# Fitting a nanobody to a rhodanese domain

A tryptophan, with its broad indole ring, is the most distinctive residue of a helical site on our target, a rhodanese domain-containing protein. We follow variants of a 115-residue nanobody against this site. Every complex here is modelled, and every binding outcome is computed rather than measured.

Target sequence: MADCLILNVFCVDSEVSYKQLKTMFPSSSIQLFDVRNPDEFEAGHIPGSTNVPLGELQEALRLSSDQFKQRFGVRAPHKEDSSIVVYCQRGRRSATALDIMWALGFSRARHYAGGYSDWVQREEQ

Starting nanobody: QLQLVESGGGLVQAGGSMRLSCAASRNANLILMGWHRQAPGKQRELVAKIAEDGRLYADSVKGRFTISRDNTKNTVYLQMNSLKVEDTAVYYCAALDDDTLEVYWGQGTQVTVSS

Predicted complex (target, then binder):
Amino acid sequence: MADCLILNVFCVDSEVSYKQLKTMFPSSSIQLFDVRNPDEFEAGHIPGSTNVPLGELQEALRLSSDQFKQRFGVRAPHKEDSSIVVYCQRGRRSATALDIMWALGFSRARHYAGGYSDWVQREEQ
Amino acid sequence: QLQLVESGGGLVQAGGSMRLSCAASRNANLILMGWHRQAPGKQRELVAKIAEDGRLYADSVKGRFTISRDNTKNTVYLQMNSLKVEDTAVYYCAALDDDTLEVYWGQGTQVTVSS
Repeated sequence: MADCLILNVFCVDSEVSYKQLKTMFPSSSIQLFDVRNPDEFEAGHIPGSTNVPLGELQEALRLSSDQFKQRFGVRAPHKEDSSIVVYCQRGRRSATALDIMWALGFSRARHYAGGYSDWVQREEQ
Repeated sequence: QLQLVESGGGLVQAGGSMRLSCAASRNANLILMGWHRQAPGKQRELVAKIAEDGRLYADSVKGRFTISRDNTKNTVYLQMNSLKVEDTAVYYCAALDDDTLEVYWGQGTQVTVSS
């Protein structure tokens, strides 16, 4: 049973499966954020993702677009964006990330609940 | 750690009203609070959630329930009007603490709506 995020009753719409994530890459519109710690990110991450550690997320999302780009090297997400996907190792931290994002007005953000563990498993097949 | 304490539940007639309260056991920076419910044999479902600039309600309660917070932001309320038998459930308070980045749950309060 998938747990909702504080506990968003619409969590089916807030999750992205491995297959859905793979289909988003060809469009090149995805904004993929890894909310794990930097050491975890350096050890291996989903290609094309940007590291925004969970403990920095609220501060990061309050930056101006220019400040966000300077700090993370990618465009800042906008509150109405439907292309935002967050992930962590197994889905727990990214669920908290979605709650933070909703509270800050990013109501269309989703998470890859299987996380990097699922990514590695699927990519090895 | 932080505890959430619900109060205000009980027995009420269909068509009646009831107000639930949930207070944090100490001061905390709770950026998001909400109410969930679980009827017998069903999965827990979101009823309402509130942040500084936004509220969300489940479709089944829109127009009948109102979520609000007091000025201290450590107490959340659920005003339930026009209650139906289908609203019978255990109601749980939940909150996200900005400092710990953890979600906390209350122990739940029973609401029983009789016809």

Numbering is sequential along each chain, not an antibody scheme. Initially, target Trp102 meets binder Leu32 in CDR1 and Lys49, Ala51 and Leu56 in CDR2, while CDR3 reaches target Ile6, Leu54, Gln58, Asp99 and Ile100. Each trial mutates the best binder so far, the working design, and is compared with it.

## Trial 1: A51L

For this binder, A51L is predicted to hinder binding. Ala51 in CDR2 rests its methyl group against target Trp102 and Ala103. With leucine there is no reliable pose, perhaps because the larger side chain lacks room. Alanine stays.

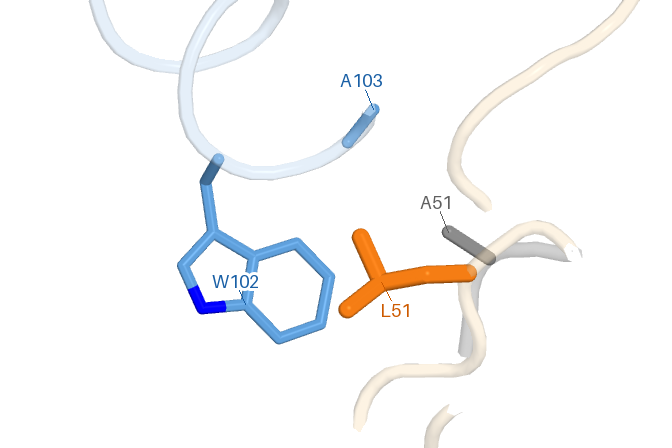
A51L laid onto the earlier pose, with the old side chain gray, the new one orange, and target Trp102 and Ala103 blue. The close-ups each come from a single predicted structure, whose polar contacts are dashed; only those that persist from model to model count as bonds in the text.

## Trial 2: A95K

The A95K variant looks, in prediction, like a worse binder than the working design. Ala95 in CDR3 has no consistent target contact, and the lysine variant cannot be placed with confidence. Contacts do not explain the loss, and the mutation is dropped.

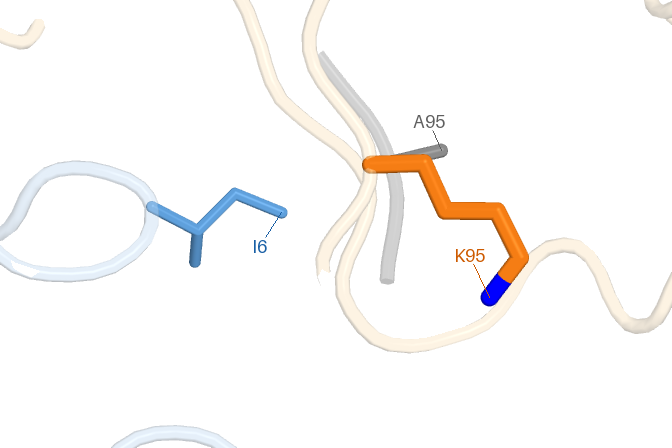
A95K laid onto the earlier pose, with target Ile6.

## Trial 3: L56I

With L56I, the predicted affinity for the target falls. Leu56 in CDR2 lies against target Phe10 and Trp102, whereas isoleucine leaves the pose uncertain. The two are equally large, so branching next to the backbone may be the difficulty. The working design is unchanged.

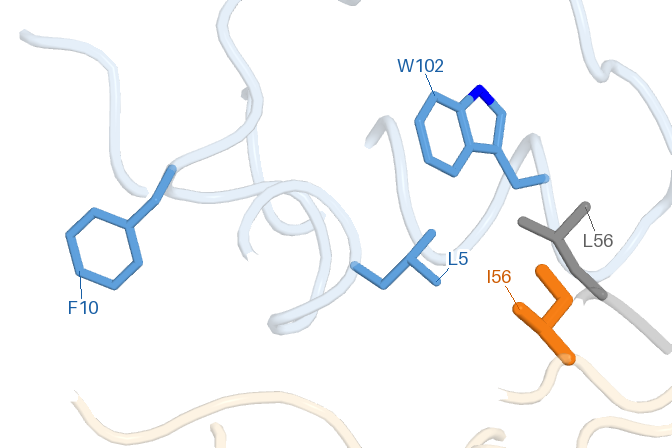
L56I with target Leu5, Phe10 and Trp102.

## Trial 4: L32G+I50D

For L32G+I50D, the model expects binding to fall. Binder Leu32 sits against target Asp99 and Trp102, and binder Ile50 grazes that tryptophan. The variant has no dependable pose. Losing leucine's packing or introducing a charge could each be responsible, and neither mutation is kept.

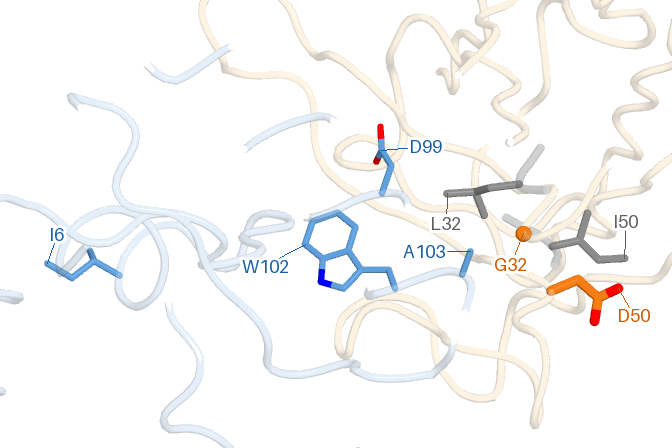
L32G+I50D with target Ile6, Asp99, Trp102 and Ala103.

## Trial 5: V103I

V103I is worth a look, because one added carbon impairs predicted binding. Val103 in CDR3 touches target Ile6, but the isoleucine variant finds no convincing placement. Space may be tight here, and valine stays.

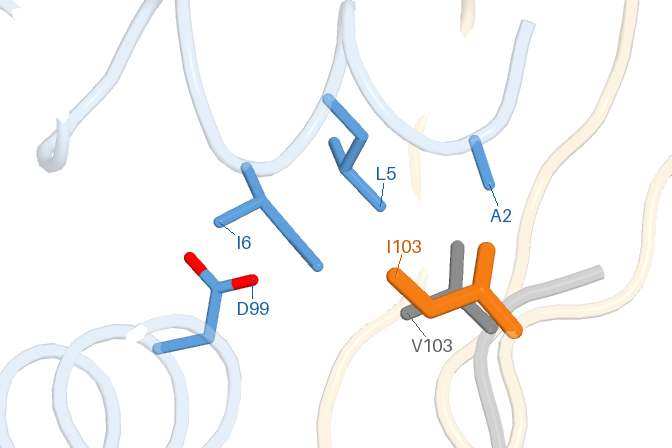
V103I with target Ala2, Leu5, Ile6 and Asp99.

## Trial 6: L96A

The sequence containing L96A is predicted to bind more loosely. Leu96 in CDR3 covers target Asp99 and Ile100. Alanine is probably too short to do the same, though its pose is too uncertain to tell. Leucine is retained.

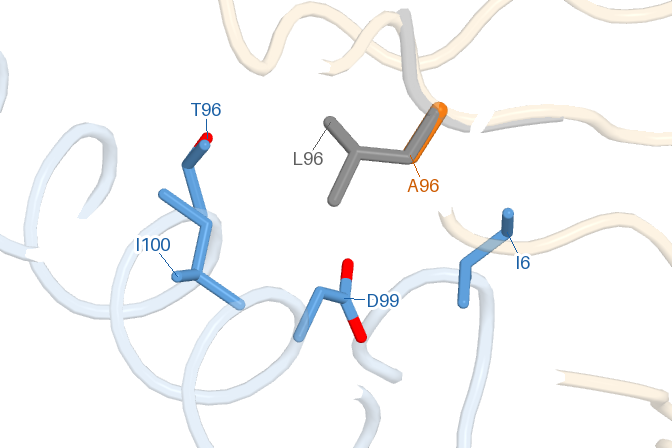
L96A laid onto the earlier pose, with target Ile6, Thr96, Asp99 and Ile100.

## Trial 7: I31L

For this binder, I31L is predicted to help binding. Ile31 in CDR1 contacts target Ile100, while leucine also reaches Gln58 and Ala103. Moving the branch outward seems to spread the same nonpolar bulk over more of the site. I31L enters the working design.

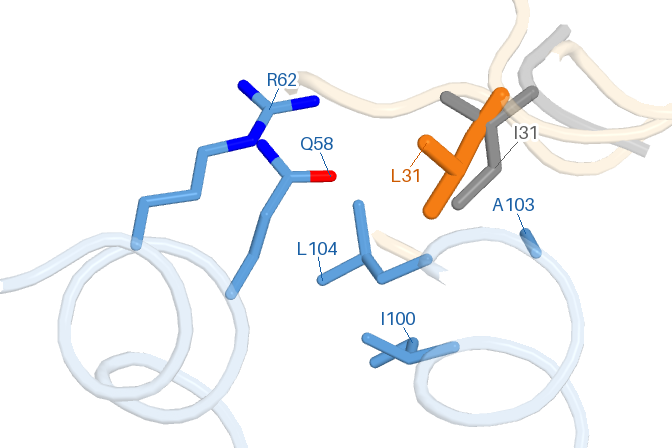
I31L with target Gln58, Arg62, Ile100, Ala103 and Leu104.

## Trial 8: D98S

The modelled D98S variant looks like a better binder than the working design. Asp98 in CDR3 hydrogen-bonds to target Gln58, which serine only brushes. The pose shifts, and binder Val103 loses a contact with target Leu7.

These losses do not explain the gain. One possibility is that a small neutral side chain costs less to draw out of water than a carboxylate. D98S is carried forward.

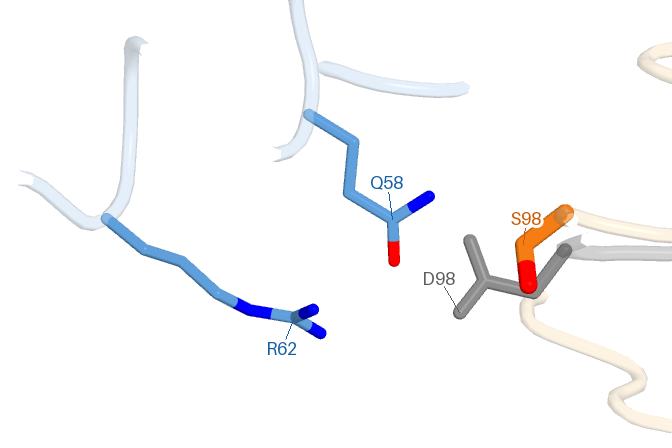
D98S with target Gln58 and Arg62.

## Trial 9: S98Y

With S98Y, the computed affinity falls sharply. Binder Ser98 hardly meets target Gln58, whereas tyrosine presses against it. More contact need not mean a better fit, and the ring may hamper the loop's seating. Serine stays.

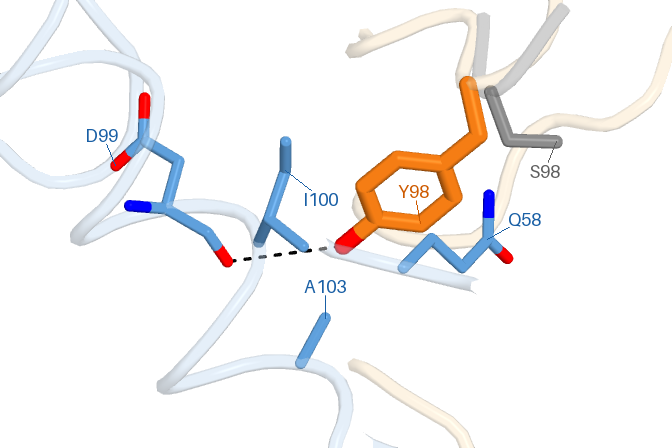
S98Y with target Gln58, Asp99, Ile100 and Ala103.

## Trial 10: A51V

For A51V, the model expects binding to fall steeply. The fit of binder Ala51 against target Trp102 and Ala103 gives way to an unresolved pose. As with leucine, crowding is a plausible cause, and the mutation is set aside.

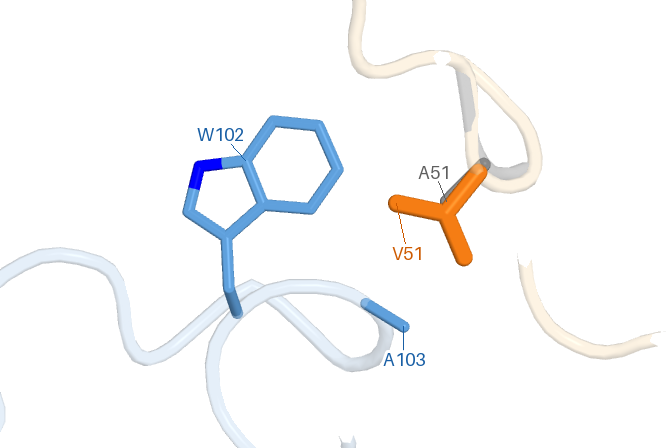
A51V laid onto the earlier pose, with target Trp102 and Ala103.

## Trial 11: A51I

A51I deserves a look, because it greatly impairs predicted binding. Again, no trustworthy pose replaces alanine's contacts with target Trp102 and Ala103. Three larger side chains now suggest that size outweighs hydrophobicity at binder position 51. Isoleucine is not adopted.

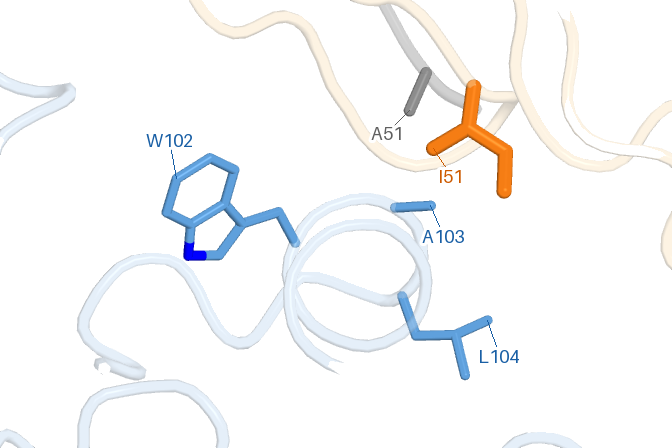
A51I with target Trp102, Ala103 and Leu104.

## Trial 12: L32I

The sequence containing L32I is expected to bind about as tightly as the working design. Isoleucine keeps leucine's contacts with target Asp99 and Trp102 and adds Ala103. Elsewhere, binder Leu46 gains target Phe10, while binder Leu96 loses target Asp99. These changes may cancel out, and leucine stays.

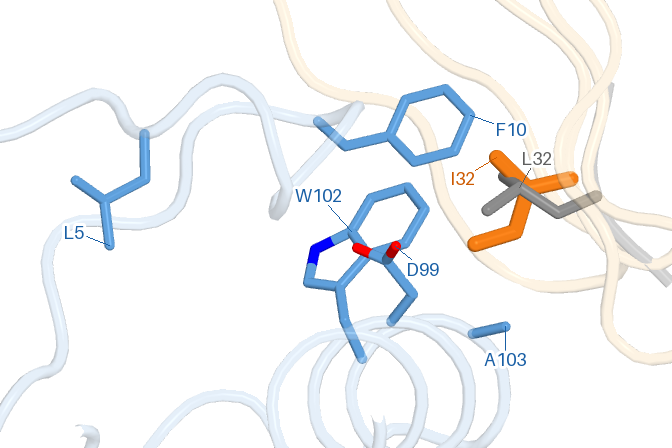
L32I with target Leu5, Phe10, Asp99, Trp102 and Ala103.

## Trial 13: R55N

For this binder, R55N hinders predicted binding. At this CDR2 position, arginine and asparagine both merely skim target Trp102, so contacts leave the result unexplained. Arginine is retained.

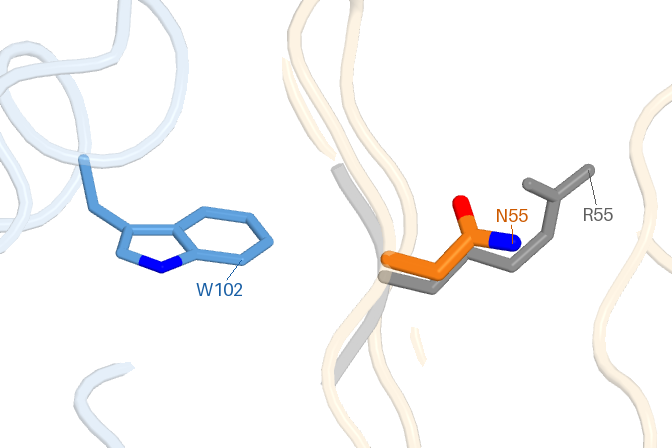
R55N with target Trp102.

## Trial 14: L31Y+R55Y

The L31Y+R55Y variant looks, by computation, like a far worse binder than the working design. Beforehand, binder Leu31 nestles against target Ile100 and Ala103, and binder Arg55 grazes target Trp102. Afterward, no pose is reliable. Either ring might crowd the interface, but their effects cannot be separated. Both are dropped.

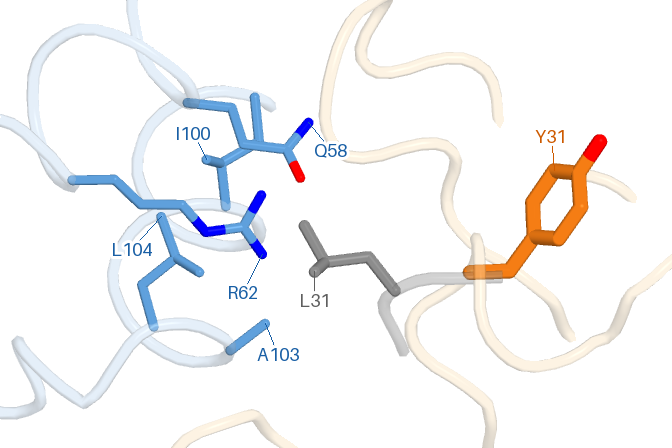
L31Y laid onto the earlier pose, with target Gln58, Arg62, Ile100, Ala103 and Leu104.

## Trial 15: I50W+A94L

With I50W+A94L, the expected affinity falls. Position 50 in CDR2 loses its faint touch on target Trp102. Position 94 in CDR3, previously without a steady partner, now meets target Leu7, while binder Leu96 loses target Asp99. Bulk at either position may disturb the fit, and neither mutation is kept.

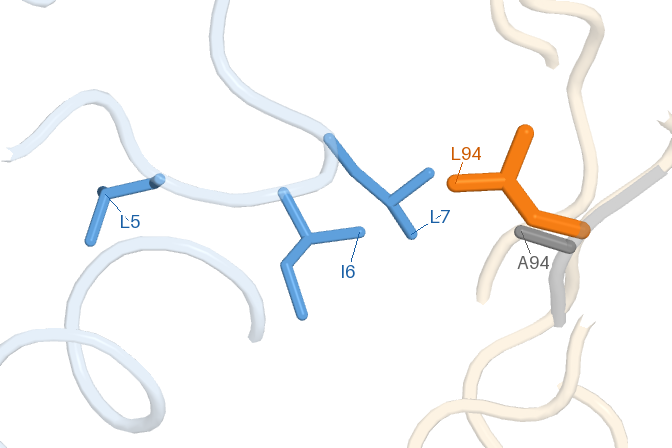
A94L with target Leu5, Ile6 and Leu7.

## Trial 16: A51G

For A51G, the model expects binding to rise. Glycine only brushes target Trp102 and Ala103, where alanine rests against them, but contacts appear nearby. Binder Leu31 gains target Leu104, binder Leu32 gains target Ala103, and binder Glu52 forms a salt bridge with target Arg62.

Removing the methyl group may let CDR2 settle closer or bend more freely, which agrees with the losses from larger residues here. A51G joins the working design.

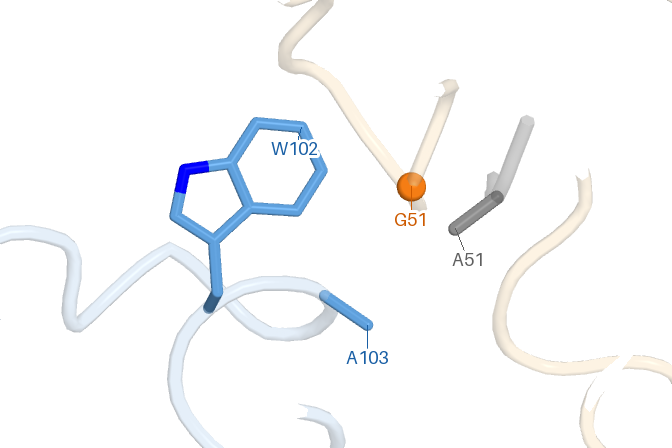
A51G with target Trp102 and Ala103.

## Trial 17: M33V+L56Y

M33V+L56Y is worth a look, because it improves predicted binding. Neither methionine nor valine at CDR1 position 33 touches the target consistently. Binder Tyr56 lies against target Trp102, as leucine does, and a hydrogen bond from binder Ser98 to target Gln58, present in the preceding model, disappears.

Aromatic packing on the indole could help, as could valine's influence on the loop, so neither mutation earns the credit alone. Both are kept.

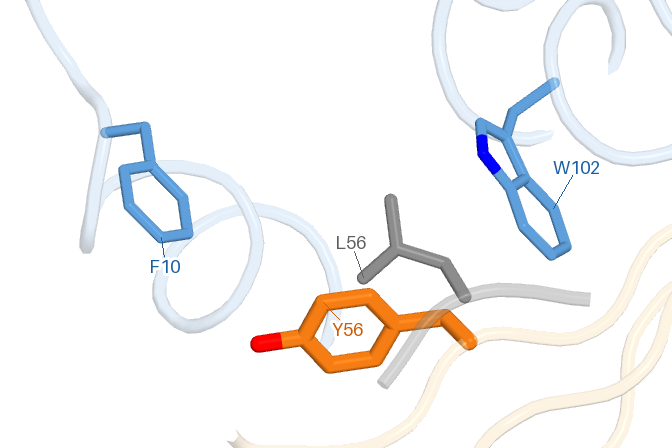
L56Y with target Phe10 and Trp102.

## What this target wants

The best design overall carries I31L+M33V+A51G+L56Y+D98S. It is predicted to bind far better than the start, and its interface is modelled with confidence.

Final nanobody: QLQLVESGGGLVQAGGSMRLSCAASRNANLLLVGWHRQAPGKQRELVAKIGEDGRYYADSVKGRFTISRDNTKNTVYLQMNSLKVEDTAVYYCAALDSDTLEVYWGQGTQVTVSS

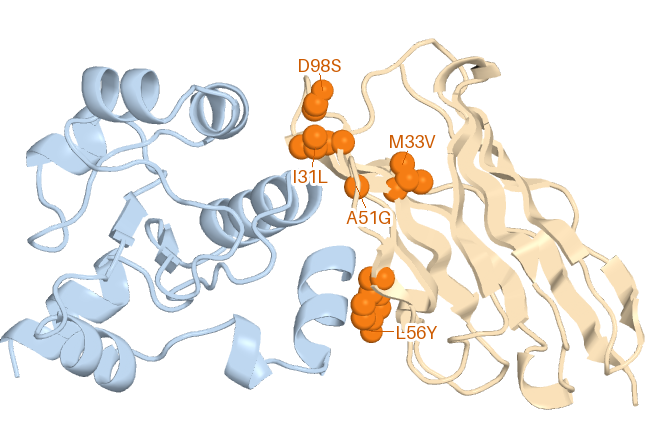
The final complex, with the target pale blue, the binder pale orange, and side chains that differ from the start as orange spheres.

The predictions favor surrounding target Trp102 with packing surface, supplied by binder Leu32, Lys49 and Tyr56. Isoleucine serves about equally at binder position 32, and the support for Tyr56 comes only alongside Val33. Leucine at binder position 31 spans target Gln58, Ile100 and Ala103, while binder Leu101 covers target Leu54.

They also favor glycine at binder position 51, beside an acidic Glu52. That glutamate pairs with target Arg62, rests on target Leu104 and shares a backbone hydrogen bond with target Ala103. At binder position 98, small neutral serine is preferred to aspartate or tyrosine.

In the binder, the models argue against enlarging position 51, placing isoleucine at 56 or 103, trimming Leu96 to alanine, putting lysine at 95, or exchanging Arg55 for asparagine. Overall, they favor well-shaped packing along the tryptophan's helix, with small residues where the loops appear to need room.